# A nanobody on a plasmid stabilization protein: reading the interface one mutation at a time

## The starting design and how it sits

The target is a plasmid stabilization system protein from an unclassified Flavobacterium. The binder is a nanobody of 113 residues. Residues are numbered sequentially along each chain.

Target: MVPKEIVWSTLSEIQFKTILEFYYYRNGNANYSMKFLSEVEDLLETLSKTPFIGRLTSNKFTRVIPVKKYLIFYEIRENTIEIVAFWDNRQDSEKRKVR

Starting binder: DVQLQASGGGSVQAGGSLRLSCVASQNFSNFAFLGWYRQVPGSQRERVALITSKIPLQAGSVEGRFTISRDNAKNSIYLQMNNLKPEDSAVYYCRARKRYSYWGQGTQVTVSS

The two are predicted to dock like this:
């Protein structure tokens, strides 16, 4: 099976960028931000090959998979997987549109 | 559609320096992530450095020897590589990401002992 291309919505890109920047400023260095980035990219590589591993949410279209304390929401298209949201599970659970 | 042109590779002795450049065909100021990756034949492409609008990041494997920067006026990003080691030899690719990823064609870096 050909791996699907990962694409990012504007929202998810901003959310992920903000998380990386938060750790950089809080820690005073890039070490954790780069480690977390690597973990996310490794997970997305797996997802490109095995798209259905995330839990199907209540809208029956969006899937969710955890990475550390965050949730990655994604949707499977014909040739792509779109990352639609990137949430802090502990602080923003009531703002999520799906469970 | 965004096209990226990478340059600045070459041969250098261990301990030397090189500066890689990557020029985009469009204004890239709105891209969330710009970065440099490298690849040795038979291996996966490895992230070396990443820059957002606010912060530069670099891989632990390069141990602070490489610095990524961006120049929005020239629509370019750079990778300053210092204290090069033979294990840094690879093809270096620039990447720009917004919705899709766009890759440069690569530039070869060869470090001899």
């Amino acid at each position: 099976m050909v791996p699907k291309e990962i694409v990012w919505s504007t929202l998810s890109e901003i959310q992920f960028k903000t998380i990386l920047e938060f750790y950089y400023y809080r820690n005073g260095n890039a070490n954790y931000s780069m480690k977390f980035l690597s973990e996310v990219e490794d997970l997305l590589e797996t997802l490109s090959k095995t798209p259905f591993i995330g839990r199907l949410t209540s809208n029956k279209f969006t899937r969710v998979i955890p990475v550390k304390k965050y949730l990655i929401f994604y949707e499977i298209r014909e040739n792509t997987i779109e990352i639609v949201a990137f949430w802090d599970n502990r602080q923003d659970s009531e703002k999520r549109k799906v469970r | 559609d965004v096209q990226l042109q990478a340059s600045g590779g070459g041969s250098v002795q261990a301990g030397g320096s090189l500066r890689l450049s990557c020029v985009a065909s469009q204004n890239f100021s709105n891209f969330a992530f710009l970065g440099w990756y490298r690849q040795v034949p038979g291996s996966q492409r490895e992230r070396v450095a990443l820059i957002t609008s606010k912060i530069p990041l670099q891989a632990g494997s390069v141990e602070g020897r490489f610095t990524i920067s961006r120049d929005n006026a020239k629509n370019s990003i750079y990778l300053q590589m210092n204290n090069l080691k033979p294990e840094d030899s690879a093809v270096y690719y620039c990447r720009a990401r917004k919705r899709y990823s766009y890759w440069g064609q690569g530039t070869q870096v060869t470090v001899s002992s």

Every structure and every verdict on binding here is a computed prediction; no experiment stands behind either.

In the starting model the nanobody lies mainly across target helices, with one end of CDR3 reaching a strand. From CDR1, binder Phe33 rests on target Phe16, Lys17 and Leu20, beside binder Ala32 on Glu13. From CDR2, Leu50, Ile55 and Leu57 cover Leu37, Tyr24, Tyr25, Ala30 and Met34, while Thr52 and Ser53 meet Lys17 and Glu21. Framework Arg47 and CDR3 Arg95 both pair with target Glu41. Further along CDR3, Arg97 pairs with Glu13, Arg99 pairs with Glu82, and Tyr100 lies on Glu5 and Val7. Each mutant below is compared with the best design so far, which at the outset is this one.

## The edge of CDR2 and the far end of CDR3

Problem: Binder Gln58, at the edge of CDR2, makes only slight contact with target Met34. Should the Gln58Arg mutant be expected to bind worse than the best design so far?

Solution: No, about the same is predicted, so the starting design stays. Arg58 brushes Ala30 and Met34, and binder Arg47 gains a salt bridge with Asp42. The likely reason is that position 58 touches the target too lightly, before and after, to matter much.

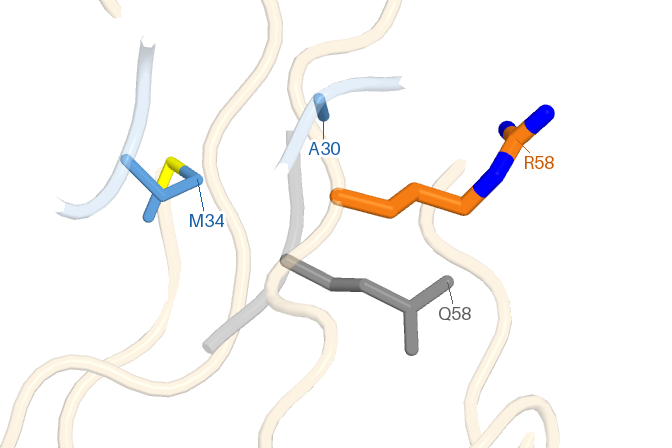
Close-up of Gln58Arg near target Ala30 and Met34, with the old side chain gray, the new one orange and the target's residues blue. In every panel, a dashed line is a polar contact in that particular model; the discussion ignores those that don't recur across predictions.

Problem: Binder Tyr100, in CDR3, packs against target Glu5 and Val7. How does Tyr100Arg look for binding?

Solution: Very promising: a large improvement is predicted, and Tyr100Arg is carried forward. Arg100 keeps its contact with Val7 and forms a salt bridge with Glu5. Arg47 also picks up Asp42, and the Arg99 side chain hydrogen-bonds to the backbone of Trp8. A positive charge facing Glu5 probably suits this spot better than a neutral ring.

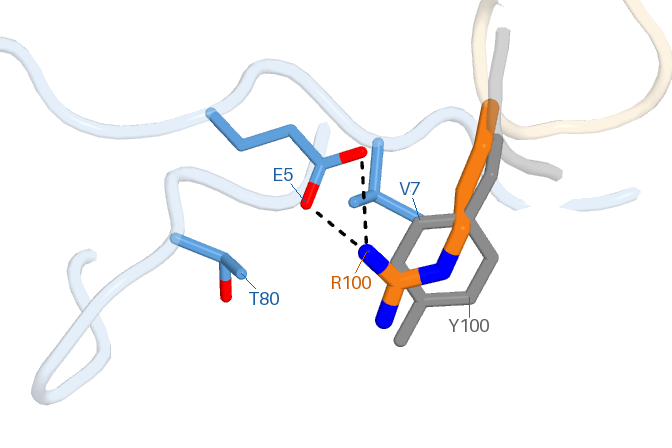
Close-up of Tyr100Arg with target Glu5, Val7 and Thr80.

Problem: Binder Ser53, in CDR2, hydrogen-bonds to target Lys17. Is the Ser53Thr mutant worth pursuing for binding?

Solution: Not on this prediction, which leaves binding unchanged; Ser53 stays. Thr53 makes the same hydrogen bond to Lys17. Both side chains are small and carry a hydroxyl, which plausibly explains the tie.

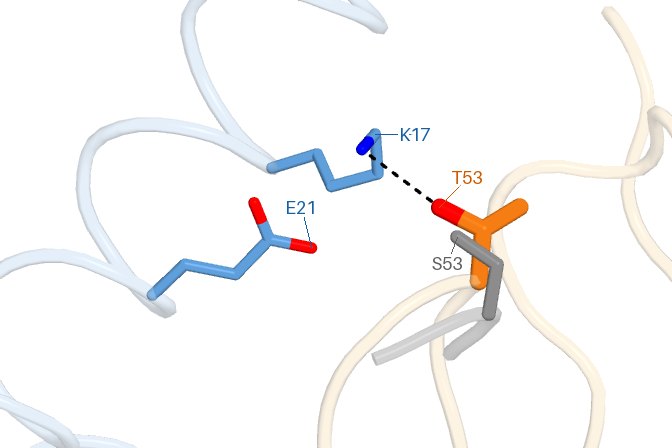
Close-up of Ser53Thr with target Lys17 and Glu21.

Problem: Binder Arg99, in CDR3, has a salt bridge with target Glu82, packs on Val7 and Trp8, and hydrogen-bonds through its side chain to the backbone of Trp8. Its own backbone also bonds to Trp8 and Glu13. Should Arg99Met bind worse than the best design so far?

Solution: Yes, worse binding is predicted, and Arg99 is kept. Met99 retains the backbone hydrogen bonds and the packing on Trp8, but not the salt bridge or the side-chain hydrogen bond. Methionine has no charge to offer Glu82, which is probably what costs it.

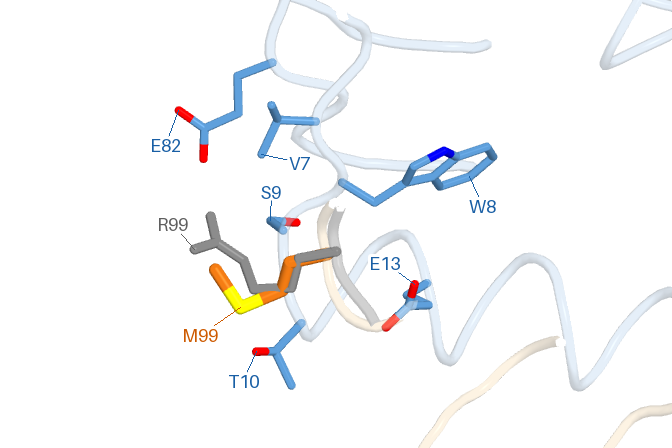
Close-up of Arg99Met with target Val7, Trp8, Ser9, Thr10, Glu13 and Glu82.

## CDR1 and the middle of CDR3 against the helix

Problem: Binder Phe33, in CDR1, packs against target Phe16, Lys17 and Leu20. How does Phe33Ser look for binding?

Solution: Very poor; binding is predicted to deteriorate sharply, so Phe33 remains. Ser33 holds no steady contact with the target, and Arg99 loses some of its hold on Trp8. A small polar side chain probably cannot replace the greasy surface that Phe33 lays over Phe16 and Leu20.

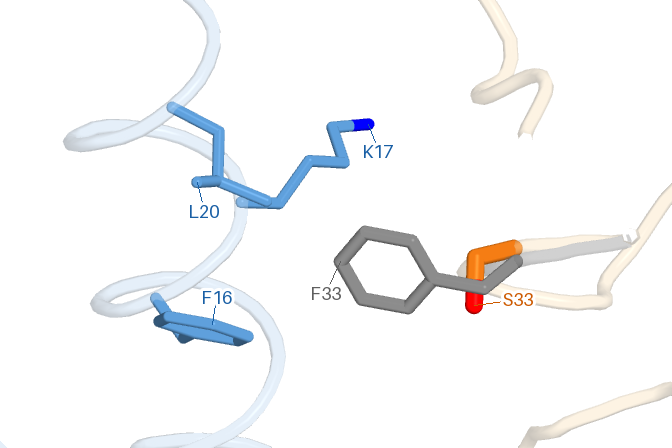
Close-up of Phe33Ser with target Phe16, Lys17 and Leu20.

Problem: Binder Arg97, in CDR3, packs on target Trp8 and forms salt bridges with Glu13 and Glu41. Is Arg97Ser worth pursuing for binding?

Solution: Yes, it is predicted to bind better, and Arg97Ser joins Tyr100Arg in the best design so far. Ser97 keeps only a hydrogen bond to Glu13. Arg47 shifts as well, reaching the backbone of Met34 and packing on Leu37 while giving up Asp42. The contacts do not clearly explain a gain that comes with two lost salt bridges.

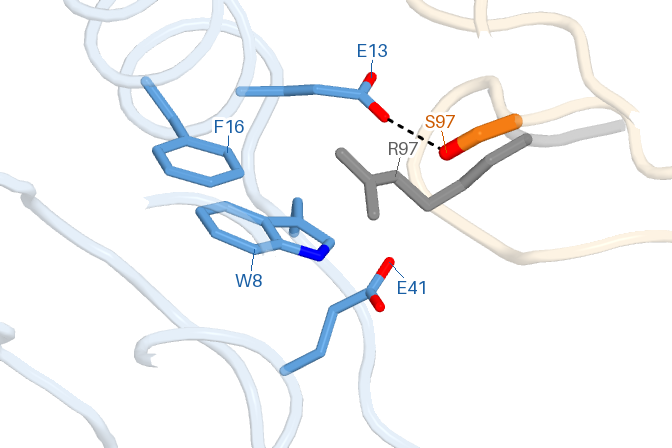
Close-up of Arg97Ser with target Trp8, Glu13, Phe16 and Glu41.

Problem: Back in CDR1, binder Phe33 still covers target Phe16, Lys17 and Leu20. Should the Phe33Gln mutant bind worse than the best design so far?

Solution: Yes, and by a wide margin in the prediction; Phe33 stays. Gln33 grazes Phe16, Leu20 and Leu37 without settling on them, and Arg47 loses its hydrogen bond to the backbone of Met34. Glutamine is longer than serine but still polar, so size alone does not seem to satisfy this patch.

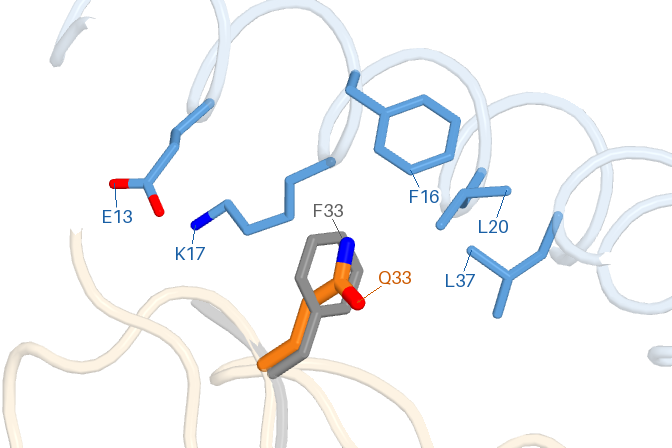
Close-up of Phe33Gln with target Glu13, Phe16, Lys17, Leu20 and Leu37.

Problem: Next door, binder Ala32 packs its small side chain on target Glu13. How does Ala32Phe look for binding?

Solution: Poor; binding is predicted to weaken, and Ala32 is retained. Phe32 actually touches more of the target, adding Ile14 and Lys17 to Glu13, so the listed contacts do not account for the loss. One possibility is that so bulky a ring is hard to accommodate here.

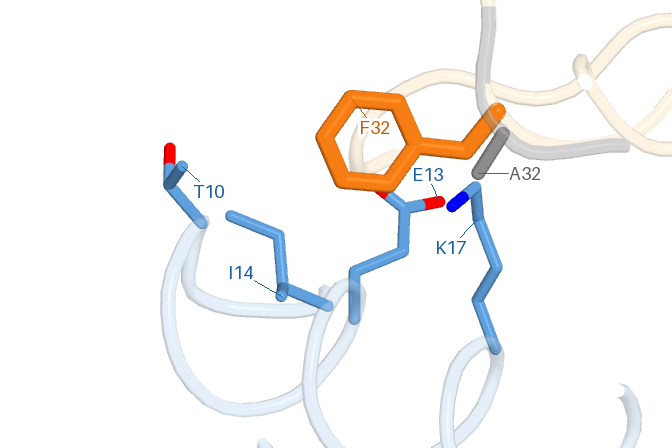
Close-up of Ala32Phe with target Thr10, Glu13, Ile14 and Lys17.

## CDR2 over Lys17 and Glu21, with CDR1 beside it

Problem: Binder Thr52, in CDR2, packs on target Lys17 and hydrogen-bonds to Glu21. Is Thr52Lys worth pursuing for binding?

Solution: No, it is predicted to bind far worse, and Thr52 stays. The modelling finds no placement for this mutant that can be trusted, so its new contacts cannot be read. A likely cause is that a second positive charge is unwelcome so close to Lys17, even with Glu21 nearby.

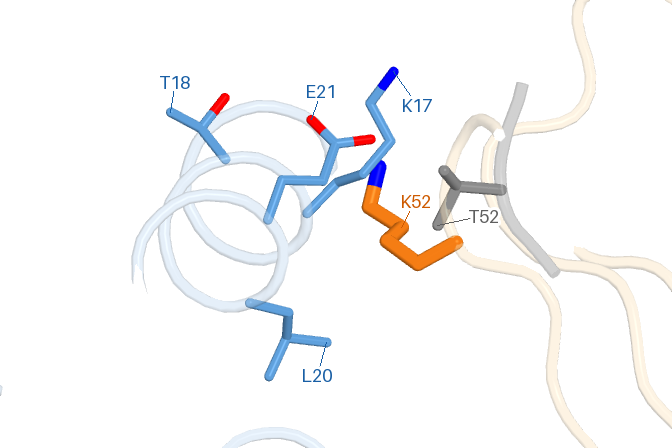
Close-up of Thr52Lys laid onto the earlier design's pose, with target Lys17, Thr18, Leu20 and Glu21.

Problem: Binder Lys54, in CDR2, packs on target Glu21. Should Lys54Arg bind worse than the best design so far?

Solution: No, the prediction puts it about level, so Lys54 stays. Arg54 forms a salt bridge with Glu21, while Arg95 loses its own with Glu41. The swap keeps the positive charge, and the gain at one site may be offset by the loss at the other.

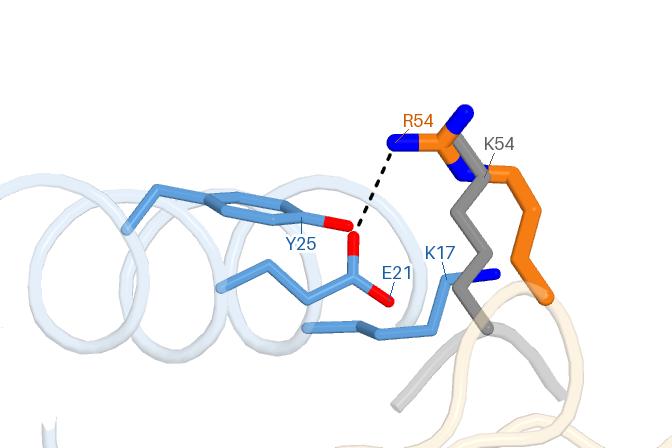
Close-up of Lys54Arg with target Lys17, Glu21 and Tyr25.

Problem: Binder Phe33 again, on target Phe16, Lys17 and Leu20, this time with a mutation that keeps the aromatic ring. How does Phe33Tyr look for binding?

Solution: Very poor; a large loss is predicted, and Phe33 is kept. Tyr33 leaves the patch and only skims Glu41, while Arg47 loses its contacts with Met34. The added hydroxyl is probably a poor fit for a greasy surface, so an aromatic ring alone does not seem to be enough.

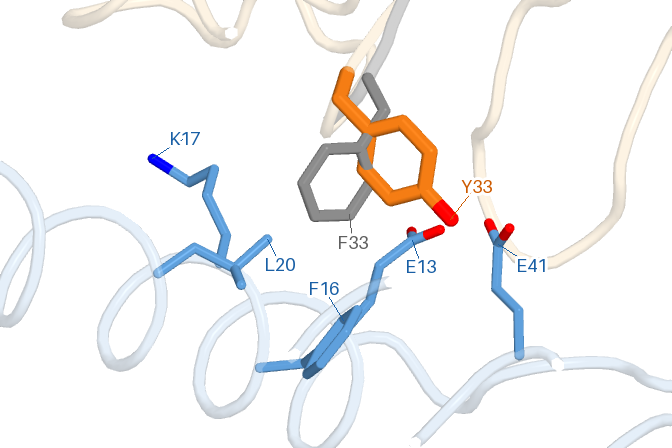
Close-up of Phe33Tyr with target Glu13, Phe16, Lys17, Leu20 and Glu41.

Problem: Three mutations arrive together in Thr52Val/Gln58Tyr/Ser97Gln. Binder Thr52 packs on target Lys17 and hydrogen-bonds to Glu21, Gln58 skims Ala30 and Met34, and Ser97 hydrogen-bonds to Glu13. Is this mutant worth pursuing for binding?

Solution: Yes, better binding is predicted, and all three mutations are carried forward. Val52 packs on Lys17 and Leu20 but gives up the bond to Glu21, Tyr58 still only skims Met34, and Gln97 keeps the hydrogen bond to Glu13. Phe33 now also reaches Leu37, and Arg47 regains Asp42. Extra greasy contact around Leu20 and Leu37 may help, but the three mutations are not separated, so none can be credited alone.

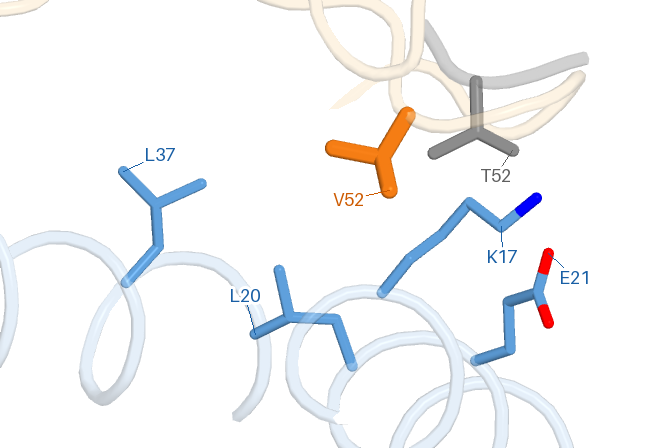
Close-up of Thr52Val with target Lys17, Leu20, Glu21 and Leu37.

Problem: In the best design so far, binder Ser53 now hydrogen-bonds to target Glu21. Should Ser53Lys bind worse?

Solution: Yes, far worse in the prediction, and Ser53 remains. Lys53 does form a salt bridge with Glu21, but Phe33 loses Leu20, Gln97 loses Glu13, and Ala32 moves from Glu13 to Lys17. The new charge probably sits badly near Lys17, and the salt bridge does not make up for the disturbance around it.

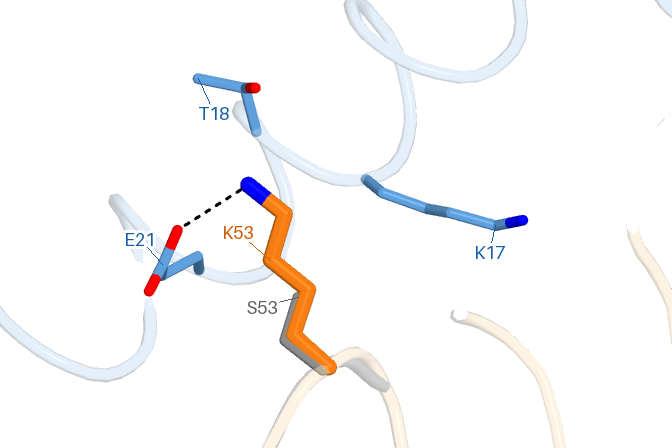
Close-up of Ser53Lys with target Lys17, Thr18 and Glu21.

## CDR3 near Glu13, and CDR2 once more

Problem: Binder Lys98, in CDR3, comes only lightly against target Glu13. How does Lys98His look for binding?

Solution: Unremarkable, with predicted binding unchanged; Lys98 stays. His98 makes the same faint contact with Glu13. A side chain that hardly engages the target probably has little to lose or gain.

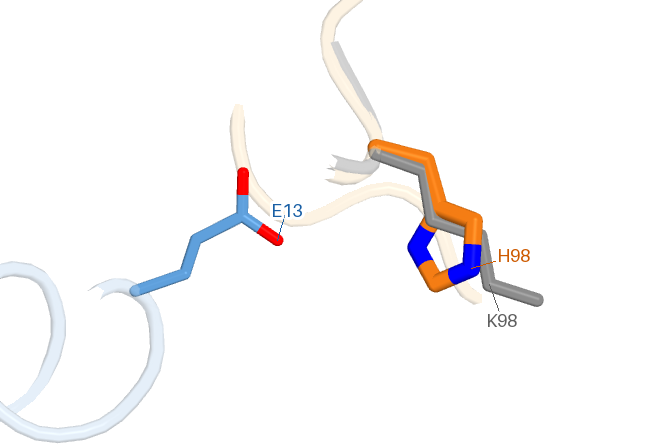
Close-up of Lys98His with target Glu13.

Problem: Binder Ser53 hydrogen-bonds to target Glu21. Is Ser53Asp, which brings in a negative charge, worth pursuing for binding?

Solution: Not for binding, which is predicted to stay about the same; Ser53 is kept. Asp53 ends up near Glu21, a residue of like charge. That should be unfavorable, and the contacts do not show what compensates for it.

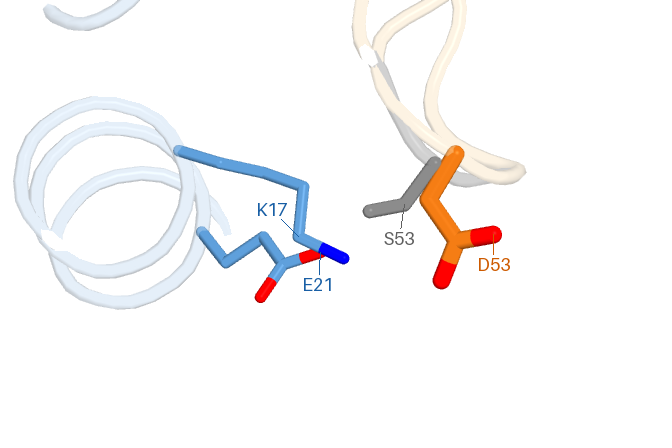
Close-up of Ser53Asp with target Lys17 and Glu21.

Problem: The next mutant is Ala32Ser/Ser53Asp/Lys54Glu. Binder Ala32 packs on target Glu13, Ser53 hydrogen-bonds to Glu21, and Lys54 now has no steady contact. Should the combination bind worse than the best design so far?

Solution: No, about the same is predicted, and none of the three is adopted. Ser32 hydrogen-bonds to Lys17, Asp53 forms a salt bridge with Lys17 while still close to Glu21, and Glu54 touches nothing steadily. The attraction to Lys17 may balance the repulsion from Glu21, though the mutations cannot be judged separately.

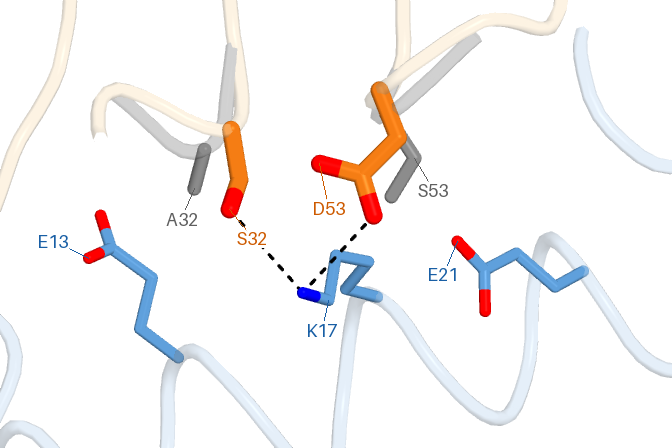
Close-up of Ser53Asp and Ala32Ser with target Glu13, Lys17 and Glu21.

## The design that comes out ahead

The best design overall is the one carrying Thr52Val, Gln58Tyr, Arg97Gln and Tyr100Arg relative to the start. It is predicted to bind far better than the starting design.

Final binder: DVQLQASGGGSVQAGGSLRLSCVASQNFSNFAFLGWYRQVPGSQRERVALIVSKIPLYAGSVEGRFTISRDNAKNSIYLQMNNLKPEDSAVYYCRAQKRRSYWGQGTQVTVSS

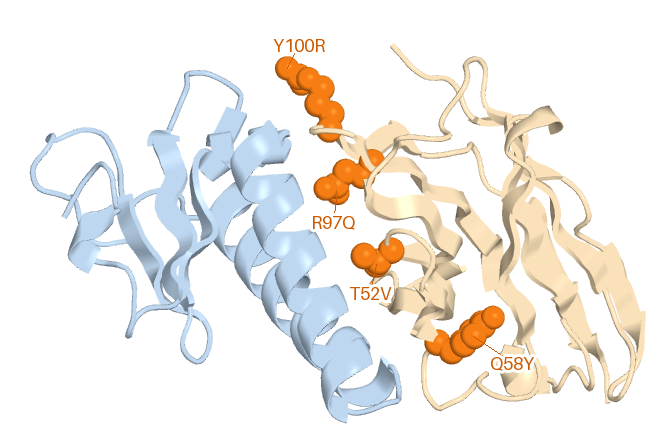
The whole final complex, with the target pale blue, the binder pale orange and the side chains that differ from the start shown as orange spheres.

## What this target wants from a binder

The predictions favor a greasy center with well-placed charges around it. Position 33 is the most demanding: phenylalanine covers Phe16, Lys17 and Leu20, and serine, glutamine and tyrosine all fall far behind. Next to it, position 32 favors a small residue over phenylalanine.

Toward the strand, positive charge pays. Arginine at 100 faces Glu5, and arginine at 99 faces Glu82; replacing either charge with a neutral side chain is not supported by any comparison here. At 97, however, serine outranks arginine despite Glu13 nearby, and glutamine is also accepted as part of a winning set. An acidic neighbor does not always call for a basic residue.

Near Lys17, the predictions warn against adding lysine at 52 or 53. Valine at 52 looks suitable, though its share of the gain is unproven. Position 53 tolerates serine, threonine or aspartate. Positions 54, 58 and 98 appear forgiving in the changes tried, so they offer less leverage. Arg47, Arg95, Leu50, Ile55 and Leu57 also contact the target in the final model, but they are never mutated, so their importance remains an inference from contacts alone.